# Fitting a two-helix minibinder to a YbaB/EbfC protein

The surface this binder covers is a long, mostly helical stretch of a YbaB/EbfC family nucleoid-associated protein from Glycomyces, where nonpolar side chains lie among charged ones. The binder, 69 residues long, lays two helices against it.

Target sequence: MTTPDPAALRQTLGRVLDPAAARERLEERKAKFERMAEQTQQMAEQMKQLSVILTDPNGIVTVAVDSTGGLSAIELSARIQRMHPEFVSRTIMETIAEAKLRIVEQTQEVIAATVGADSETGKAVAASLRERLAADMEDRPQ

Starting binder sequence: MSFLEEYLRIYREMFRRQMEEAERMEEEMVEAMRSLGGSPEDIRQFIRLFEEEKYFMRRYLARGLAALD

The structures and the changes in binding described here all come from computation, and no measurement confirms them. Each mutant is made from the best design so far, called the parent, and compared with it. Substitutions always refer to binder positions.

## The two ends of the first helix

The first mutant changes F to Q at position 3 and M to K at position 33. Binder F3 nestles among target G69, I103, V104, T107, L129 and R132, while M33 touches target L13. The pair is worth a look, because it leaves predicted binding about where it was. Q3 meets target T107 and L133, and K33 hydrogen-bonds to the backbone of target L17. The binder also shifts, which may offset losing the ring. The parent stays.

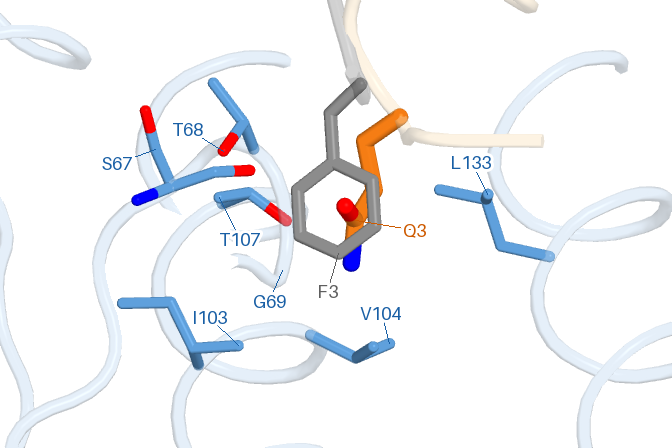
F to Q at position 3, with the old side chain gray, the new one orange, and target residues including I103, V104 and T107 blue. These views use one predicted model apiece and draw its polar contacts as dashes; the description keeps to bonds found in a majority of the models.

Next come S to D at position 2, which rests on target T68, and M to A at position 33, beside target L13. With both in place, predicted binding is about the same as the parent's, and neither is kept. Each new residue retains the old partner, suggesting that a long side chain at position 33 is dispensable here.

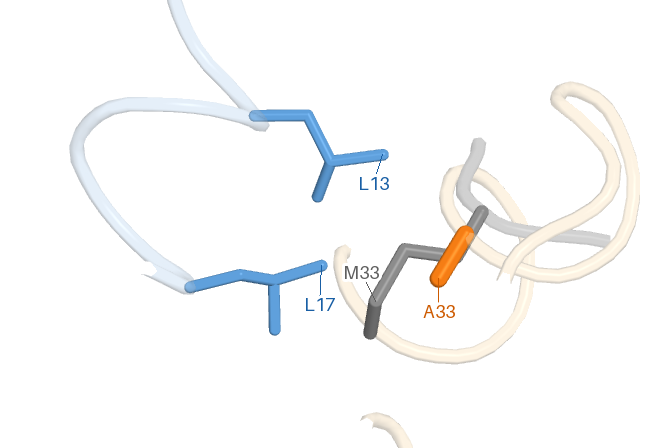
M to A at position 33, beside target L13 and L17.

F to M at position 3, on its own, puts a flexible chain where the ring meets target I103, T107, L129 and their neighbors. The computed call on binding is unfavorable. The model cannot place this mutant reliably, and the contacts do not explain why methionine fares worse than the earlier glutamine pair.

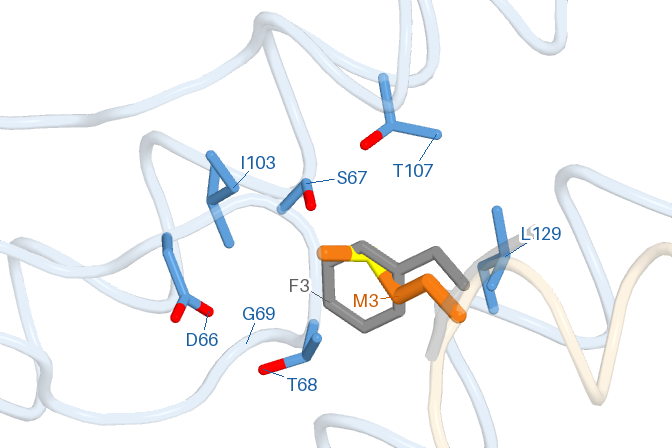
F to M at position 3, near target I103, T107 and L129.

## The central faces of both helices

This mutant combines Y to K at position 7, A to E at position 32, L to K at position 49 and E to L at position 53. Binder Y7 lies against target M43, V115, T121 and V125, A32 has no steady partner, L49 grazes target A22, and E53 touches target L26 and forms a salt bridge with target R29. The set is instructive because it is predicted to impair binding. No dependable pose emerges. Putting a charge into Y7's largely nonpolar site is one plausible cause among several.

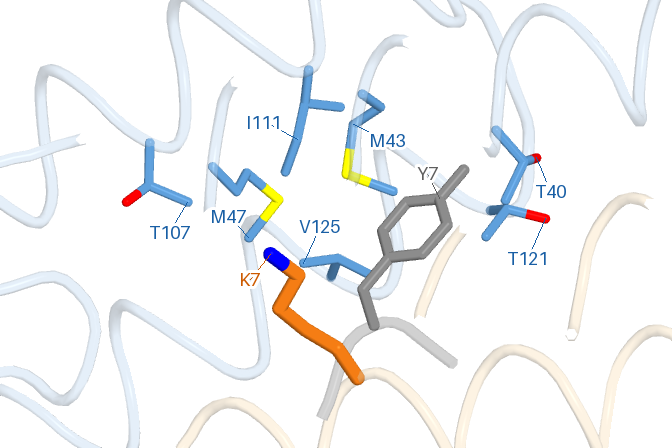
Y to K at position 7, laid onto the parent's pose near target M43, T121 and V125.

Y to V at position 7 and L to V at position 49 shorten the residues facing target M43 and A22, respectively. With the valines in place, predicted binding is weaker than the parent's. The bound arrangement is uncertain, but valine may be too short to fill the tyrosine's space.

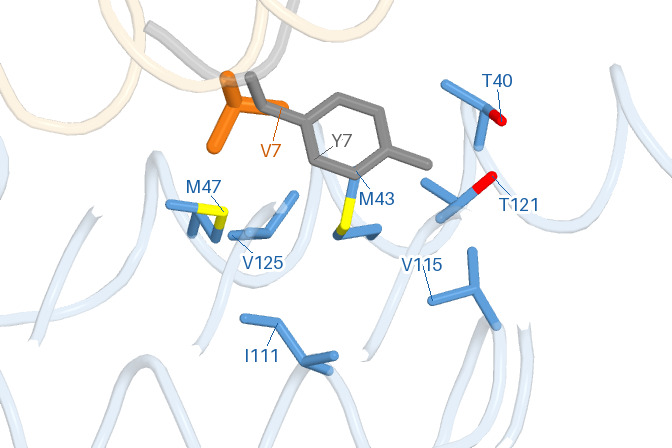
Y to V at position 7, among target M43, V115 and V125.

Another mutant makes E to Q at position 6, F to M at position 15, E to M at position 53 and Y to F at position 60. Binder E6 hydrogen-bonds to target S128, F15 contacts target F33 and M36, E53 pairs with target R29, and Y60 covers target F33, E34 and A37. The predicted effect on binding is unfavorable. Without a trustworthy pose, the loss of polar groups cannot be separated from altered packing.

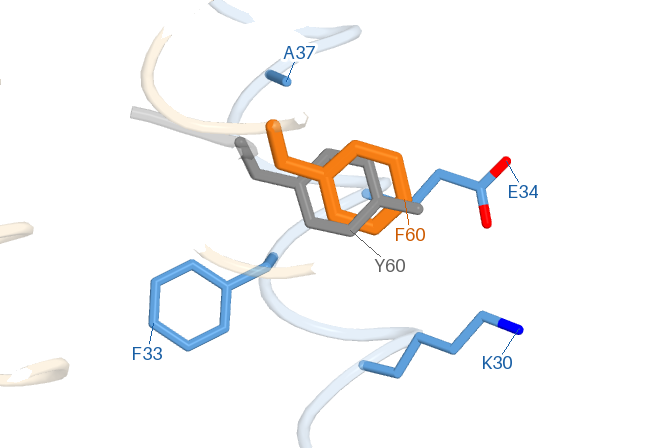
Y to F at position 60, beside target F33, E34 and A37.

Now the substitutions are M to L at position 14, Q to H at position 18, F to Y at position 50 and E to D at position 53. Binder M14 and Q18 only brush target T121 and F33, respectively, F50 has no steady contact, and E53 engages target L26 and R29. This combination deserves attention because it greatly improves predicted binding, and it becomes the parent.

L14 now sits against target E120 and T121, H18 against target F33, and both Y50 and D53 against target L26, though the salt bridge is absent. Binder Y7 gains a hydrogen bond to target T40, and Y11 reaches target M36. Closer packing along both helices probably helps, but no single substitution can take the credit.

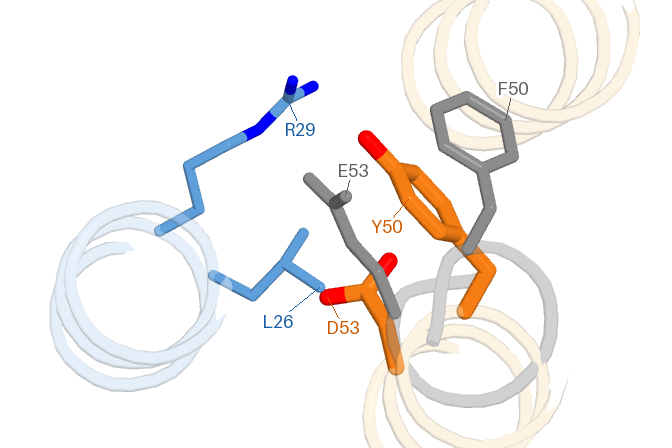
E to D at position 53 and F to Y at position 50, with target L26 and R29.

## Along the length of the interface

On this parent, F to M at position 3 accompanies M to A at position 33. Binder F3 occupies the patch around target V104, T107 and L129, and M33 now touches target L17. With both substitutions, predicted binding roughly matches that of the parent, which stays. M3 finds target T107, I111 and V125, while A33 scarcely reaches the target. New packing elsewhere, including binder L68 on target T40, may compensate.

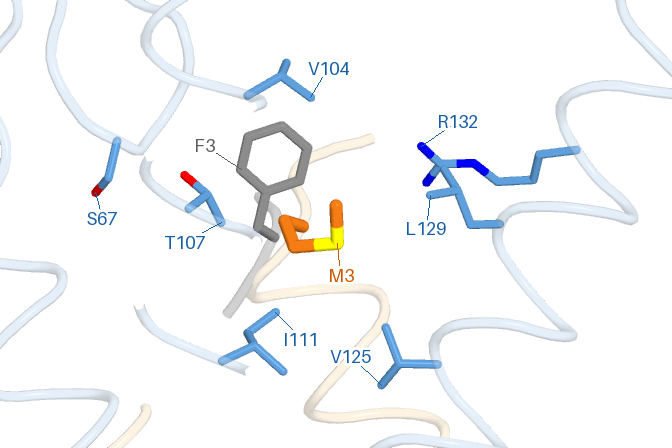
F to M at position 3, near target T107, I111 and V125.

L to F at position 49 enlarges a residue that skims target A22, R23 and L26. Evaluated for binding, it receives a strongly unfavorable prediction, with no reliable placement. Light contact need not mean spare room, and the rigid ring may fit poorly against this target helix.

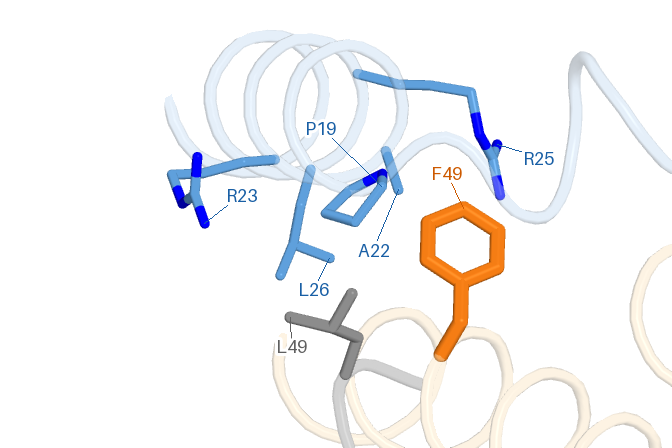
L to F at position 49, facing target A22, R23 and L26.

E to Y at position 6 and M to E at position 57 replace a hydrogen-bond partner of target S128 and a residue lying on target K30 and F33. The pair is worth examining because it severely impairs predicted binding. Its pose is unresolved. A carboxylate against target F33 could be costly to strip of water, though the bulky tyrosine may also contribute.

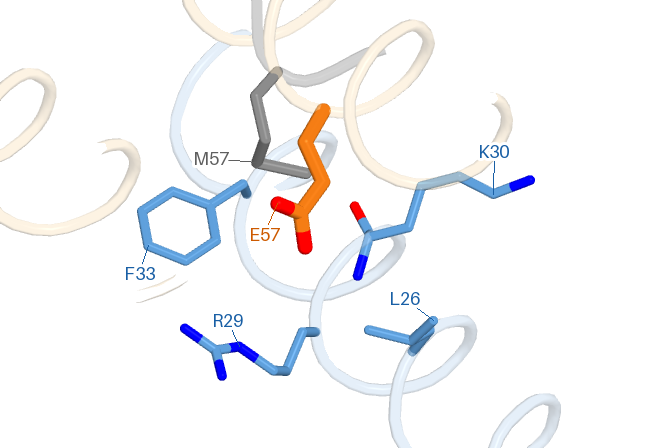
M to E at position 57, laid onto the parent's pose beside target K30 and F33.

M to W at position 1 comes with E to M at position 6. In the parent, M1's backbone hydrogen-bonds to target R132, and E6 bonds to target S128. With these in place, binding is expected to be weaker. W1 leans on target R132, and M6 on target S128, L129 and R132, but both hydrogen bonds disappear. The added nonpolar contact apparently does not repay their loss.

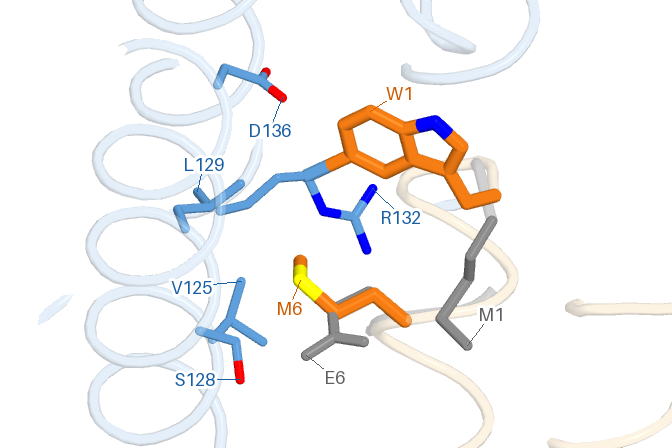
E to M at position 6 and M to W at position 1, near target S128, L129 and R132.

## Around target F33 and M36

Y to L at position 11 removes a ring that spans target M36, A37 and T40. The computed verdict on binding is strongly unfavorable, and no convincing complex is found. Because this substitution stands alone, it points to Y11 itself, whose reach and broad face leucine probably cannot match.

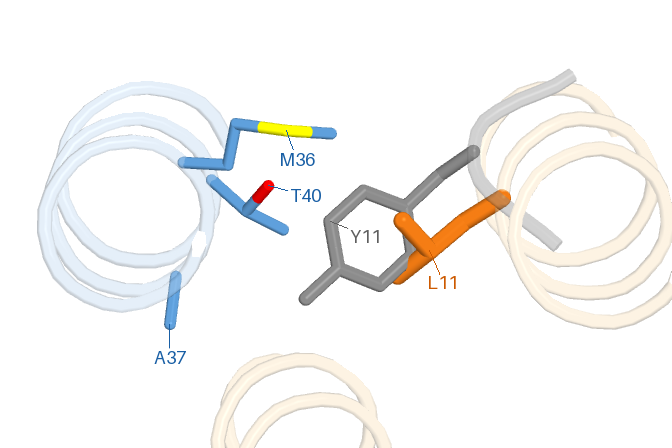
Y to L at position 11, against target M36, A37 and T40.

The next mutant has R to T at position 17 and A to Q at position 32. Binder R17 forms a salt bridge with target E120, and A32 now touches target L13. It merits a look because predicted binding falls sharply. With its placement uncertain, both the lost charge pair and crowding near target L13 remain possible causes.

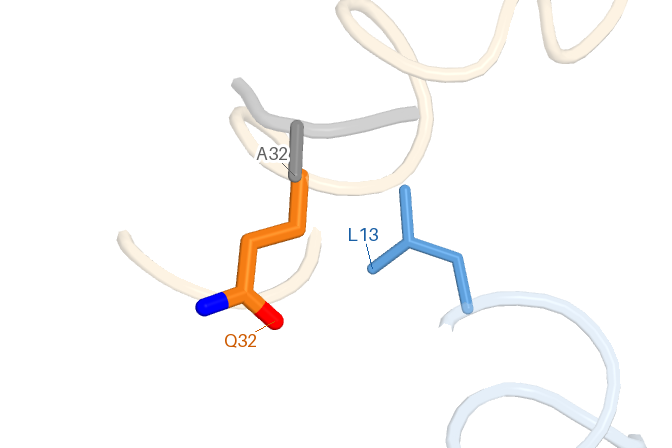
A to Q at position 32, laid onto the parent's pose beside target L13.

H to Y at position 18 is paired with R to N at position 63. Binder H18 rests on target F33, while R63 contacts target A37 and Q41 and makes a backbone hydrogen bond with the latter. With this pair, modelled binding is far weaker than the parent's. No pose is well supported. Tyrosine could be too large, or asparagine too short.

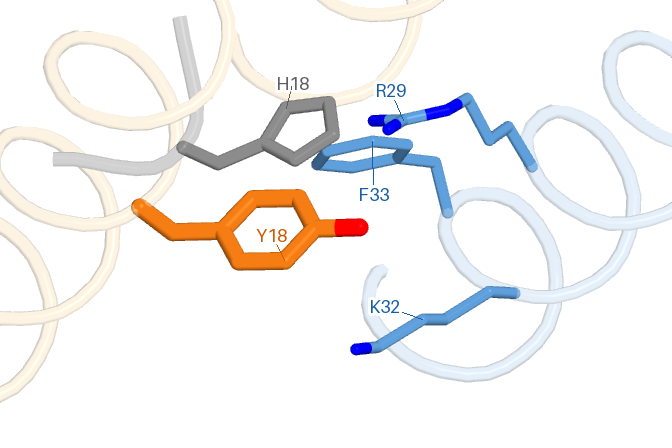
H to Y at position 18, near target R29, K32 and F33.

F to Y at position 15, which touches target F33, joins L to F at position 49, lightly engaged with target A22, R23 and L26. The predicted call is strongly unfavorable. Y15 contacts target F33 and M36, and F49 meets target L26, but binder R63 loses its contact with target A37 and its hydrogen bond to target Q41. F49 is damaging alone, so it may account for this result without any harm from Y15.

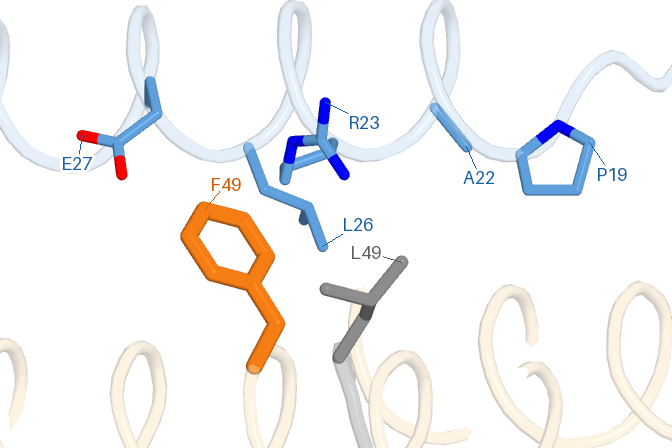
L to F at position 49, beside target R23, L26 and E27.

## The target's C-terminal helices and the central patch

F to M at position 3 now accompanies M to I at position 57. Binder F3 lies around target V104, T107 and L129, and M57 on target K30 and F33. The pair is worth a look, because it improves predicted binding, and both substitutions are carried forward.

M3 contacts target T107, I111 and L129, I57 stays on target F33, and binder L14 and F15 both gain target M36. Binder R17 loses its bridge to target E120, so that pairing seems dispensable here. Methionine at position 3 brings no gain in earlier mutants, which hints at I57 or the combination, but I57 is never tested alone.

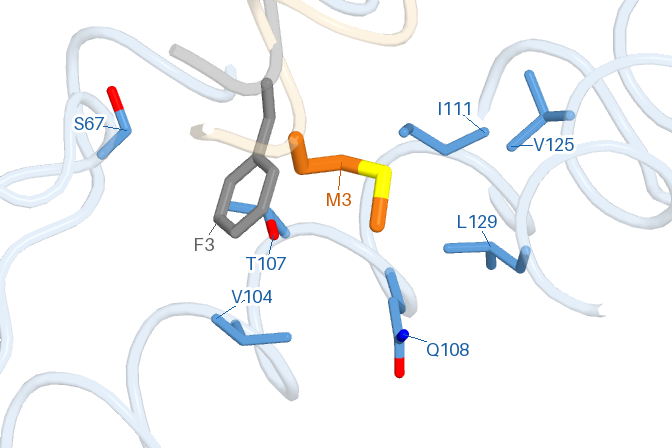
F to M at position 3, among target T107, I111 and L129.

I to G at position 10 removes a side chain that presses on target A124, V125 and S128. With glycine in place, predicted binding is stronger than the parent's, and this mutant takes over. G10 hardly touches those residues, but binder L4 gains target T68, E6 gains target L129, and Y7 gains target I111. Glycine usually destabilizes a helix, yet removing bulk here may let its neighbors settle closer.

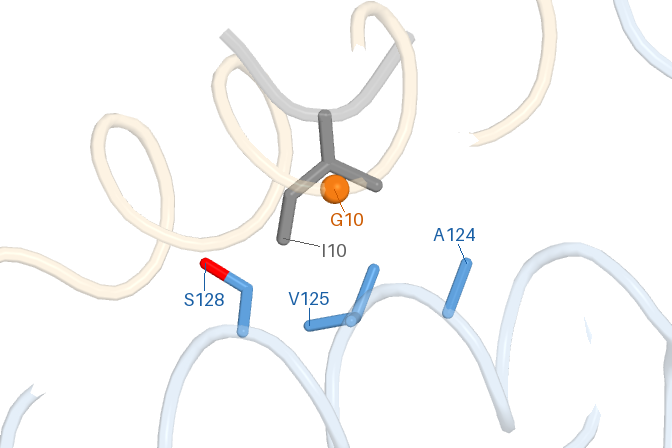
I to G at position 10, opposite target A124, V125 and S128.

Another mutant combines S to D at position 2, Y to M at position 7, F to R at position 15 and D to E at position 53. Binder S2 brushes target S67 and T68, Y7 hydrogen-bonds to target T40 from its nonpolar pocket, and F15 covers target F33 and M36. In this parent, D53 touches target L26 and forms a salt bridge with target R29. The computed call on binding is strongly unfavorable.

D2 touches target T68 and E53 retains both partners. M7 finds nonpolar contacts but lacks the hydrogen bond, and R15 has no steady partner, making these two the likelier causes.

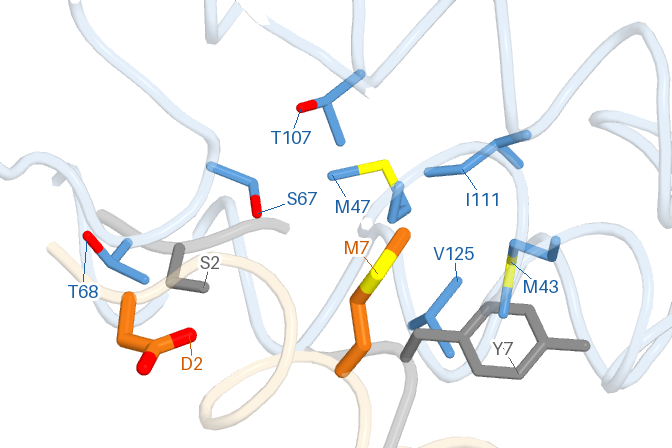
Y to M at position 7 and S to D at position 2, with target M43, T68 and I111.

L to F at position 61 alters a residue with no persistent target contact. It is instructive because it greatly impairs predicted binding. F61 reaches target F33, while distant binder M3 leaves target T107, Q108 and I111 and picks up target I103. Accommodating the ring may reseat the binder at the expense of a better fit elsewhere.

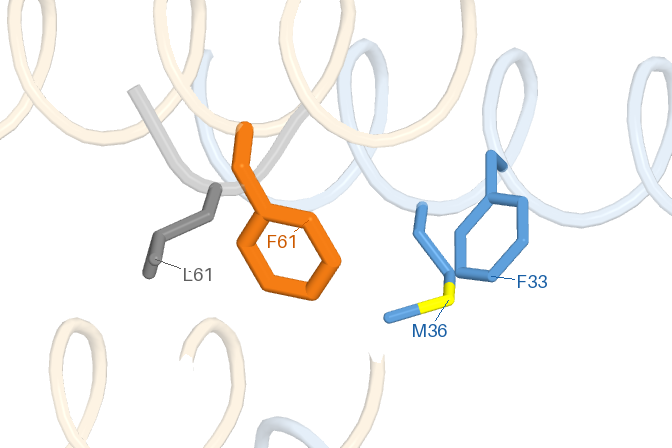
L to F at position 61, near target F33 and M36.

## The whole interface

The best design is the mutant that introduces G10, predicted to bind far better than the start. It also inherits M3, L14, H18, Y50, D53 and I57.

Final binder sequence: MSMLEEYLRGYRELFRRHMEEAERMEEEMVEAMRSLGGSPEDIRQFIRLYEEDKYFIRRYLARGLAALD

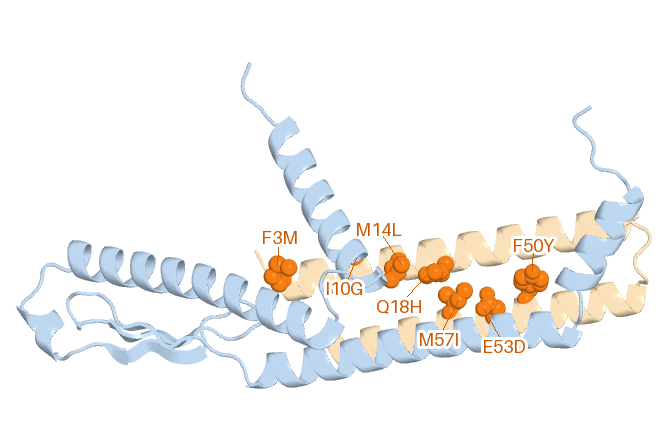
The final complex, with the target pale blue, the binder pale orange, and side chains that differ from the start as orange spheres.

The predictions favor an aromatic and nonpolar center, with binder Y11, L14, F15, H18, I57 and Y60 gathered around target F33 and M36. They favor tyrosine at position 7, where it combines packing on target M43, I111 and V125 with a hydrogen bond to target T40. Nearby, glycine is preferred over isoleucine at position 10, while methionine suits position 3 only in some backgrounds. Acidic residues flank the center in the final model: binder E6 engages target S128 and R132, and D53 pairs with target R29.

The clearest changes to avoid are leucine at position 11 and phenylalanine at position 49 or 61, each predicted to be very harmful alone. Charges at positions 7, 15 and 57, and replacements for E6, also look unfavorable, although that evidence comes only from combined substitutions. On this long surface, the predictions favor side chains that let both helices sit closely together against the target over bulk that adds one local contact.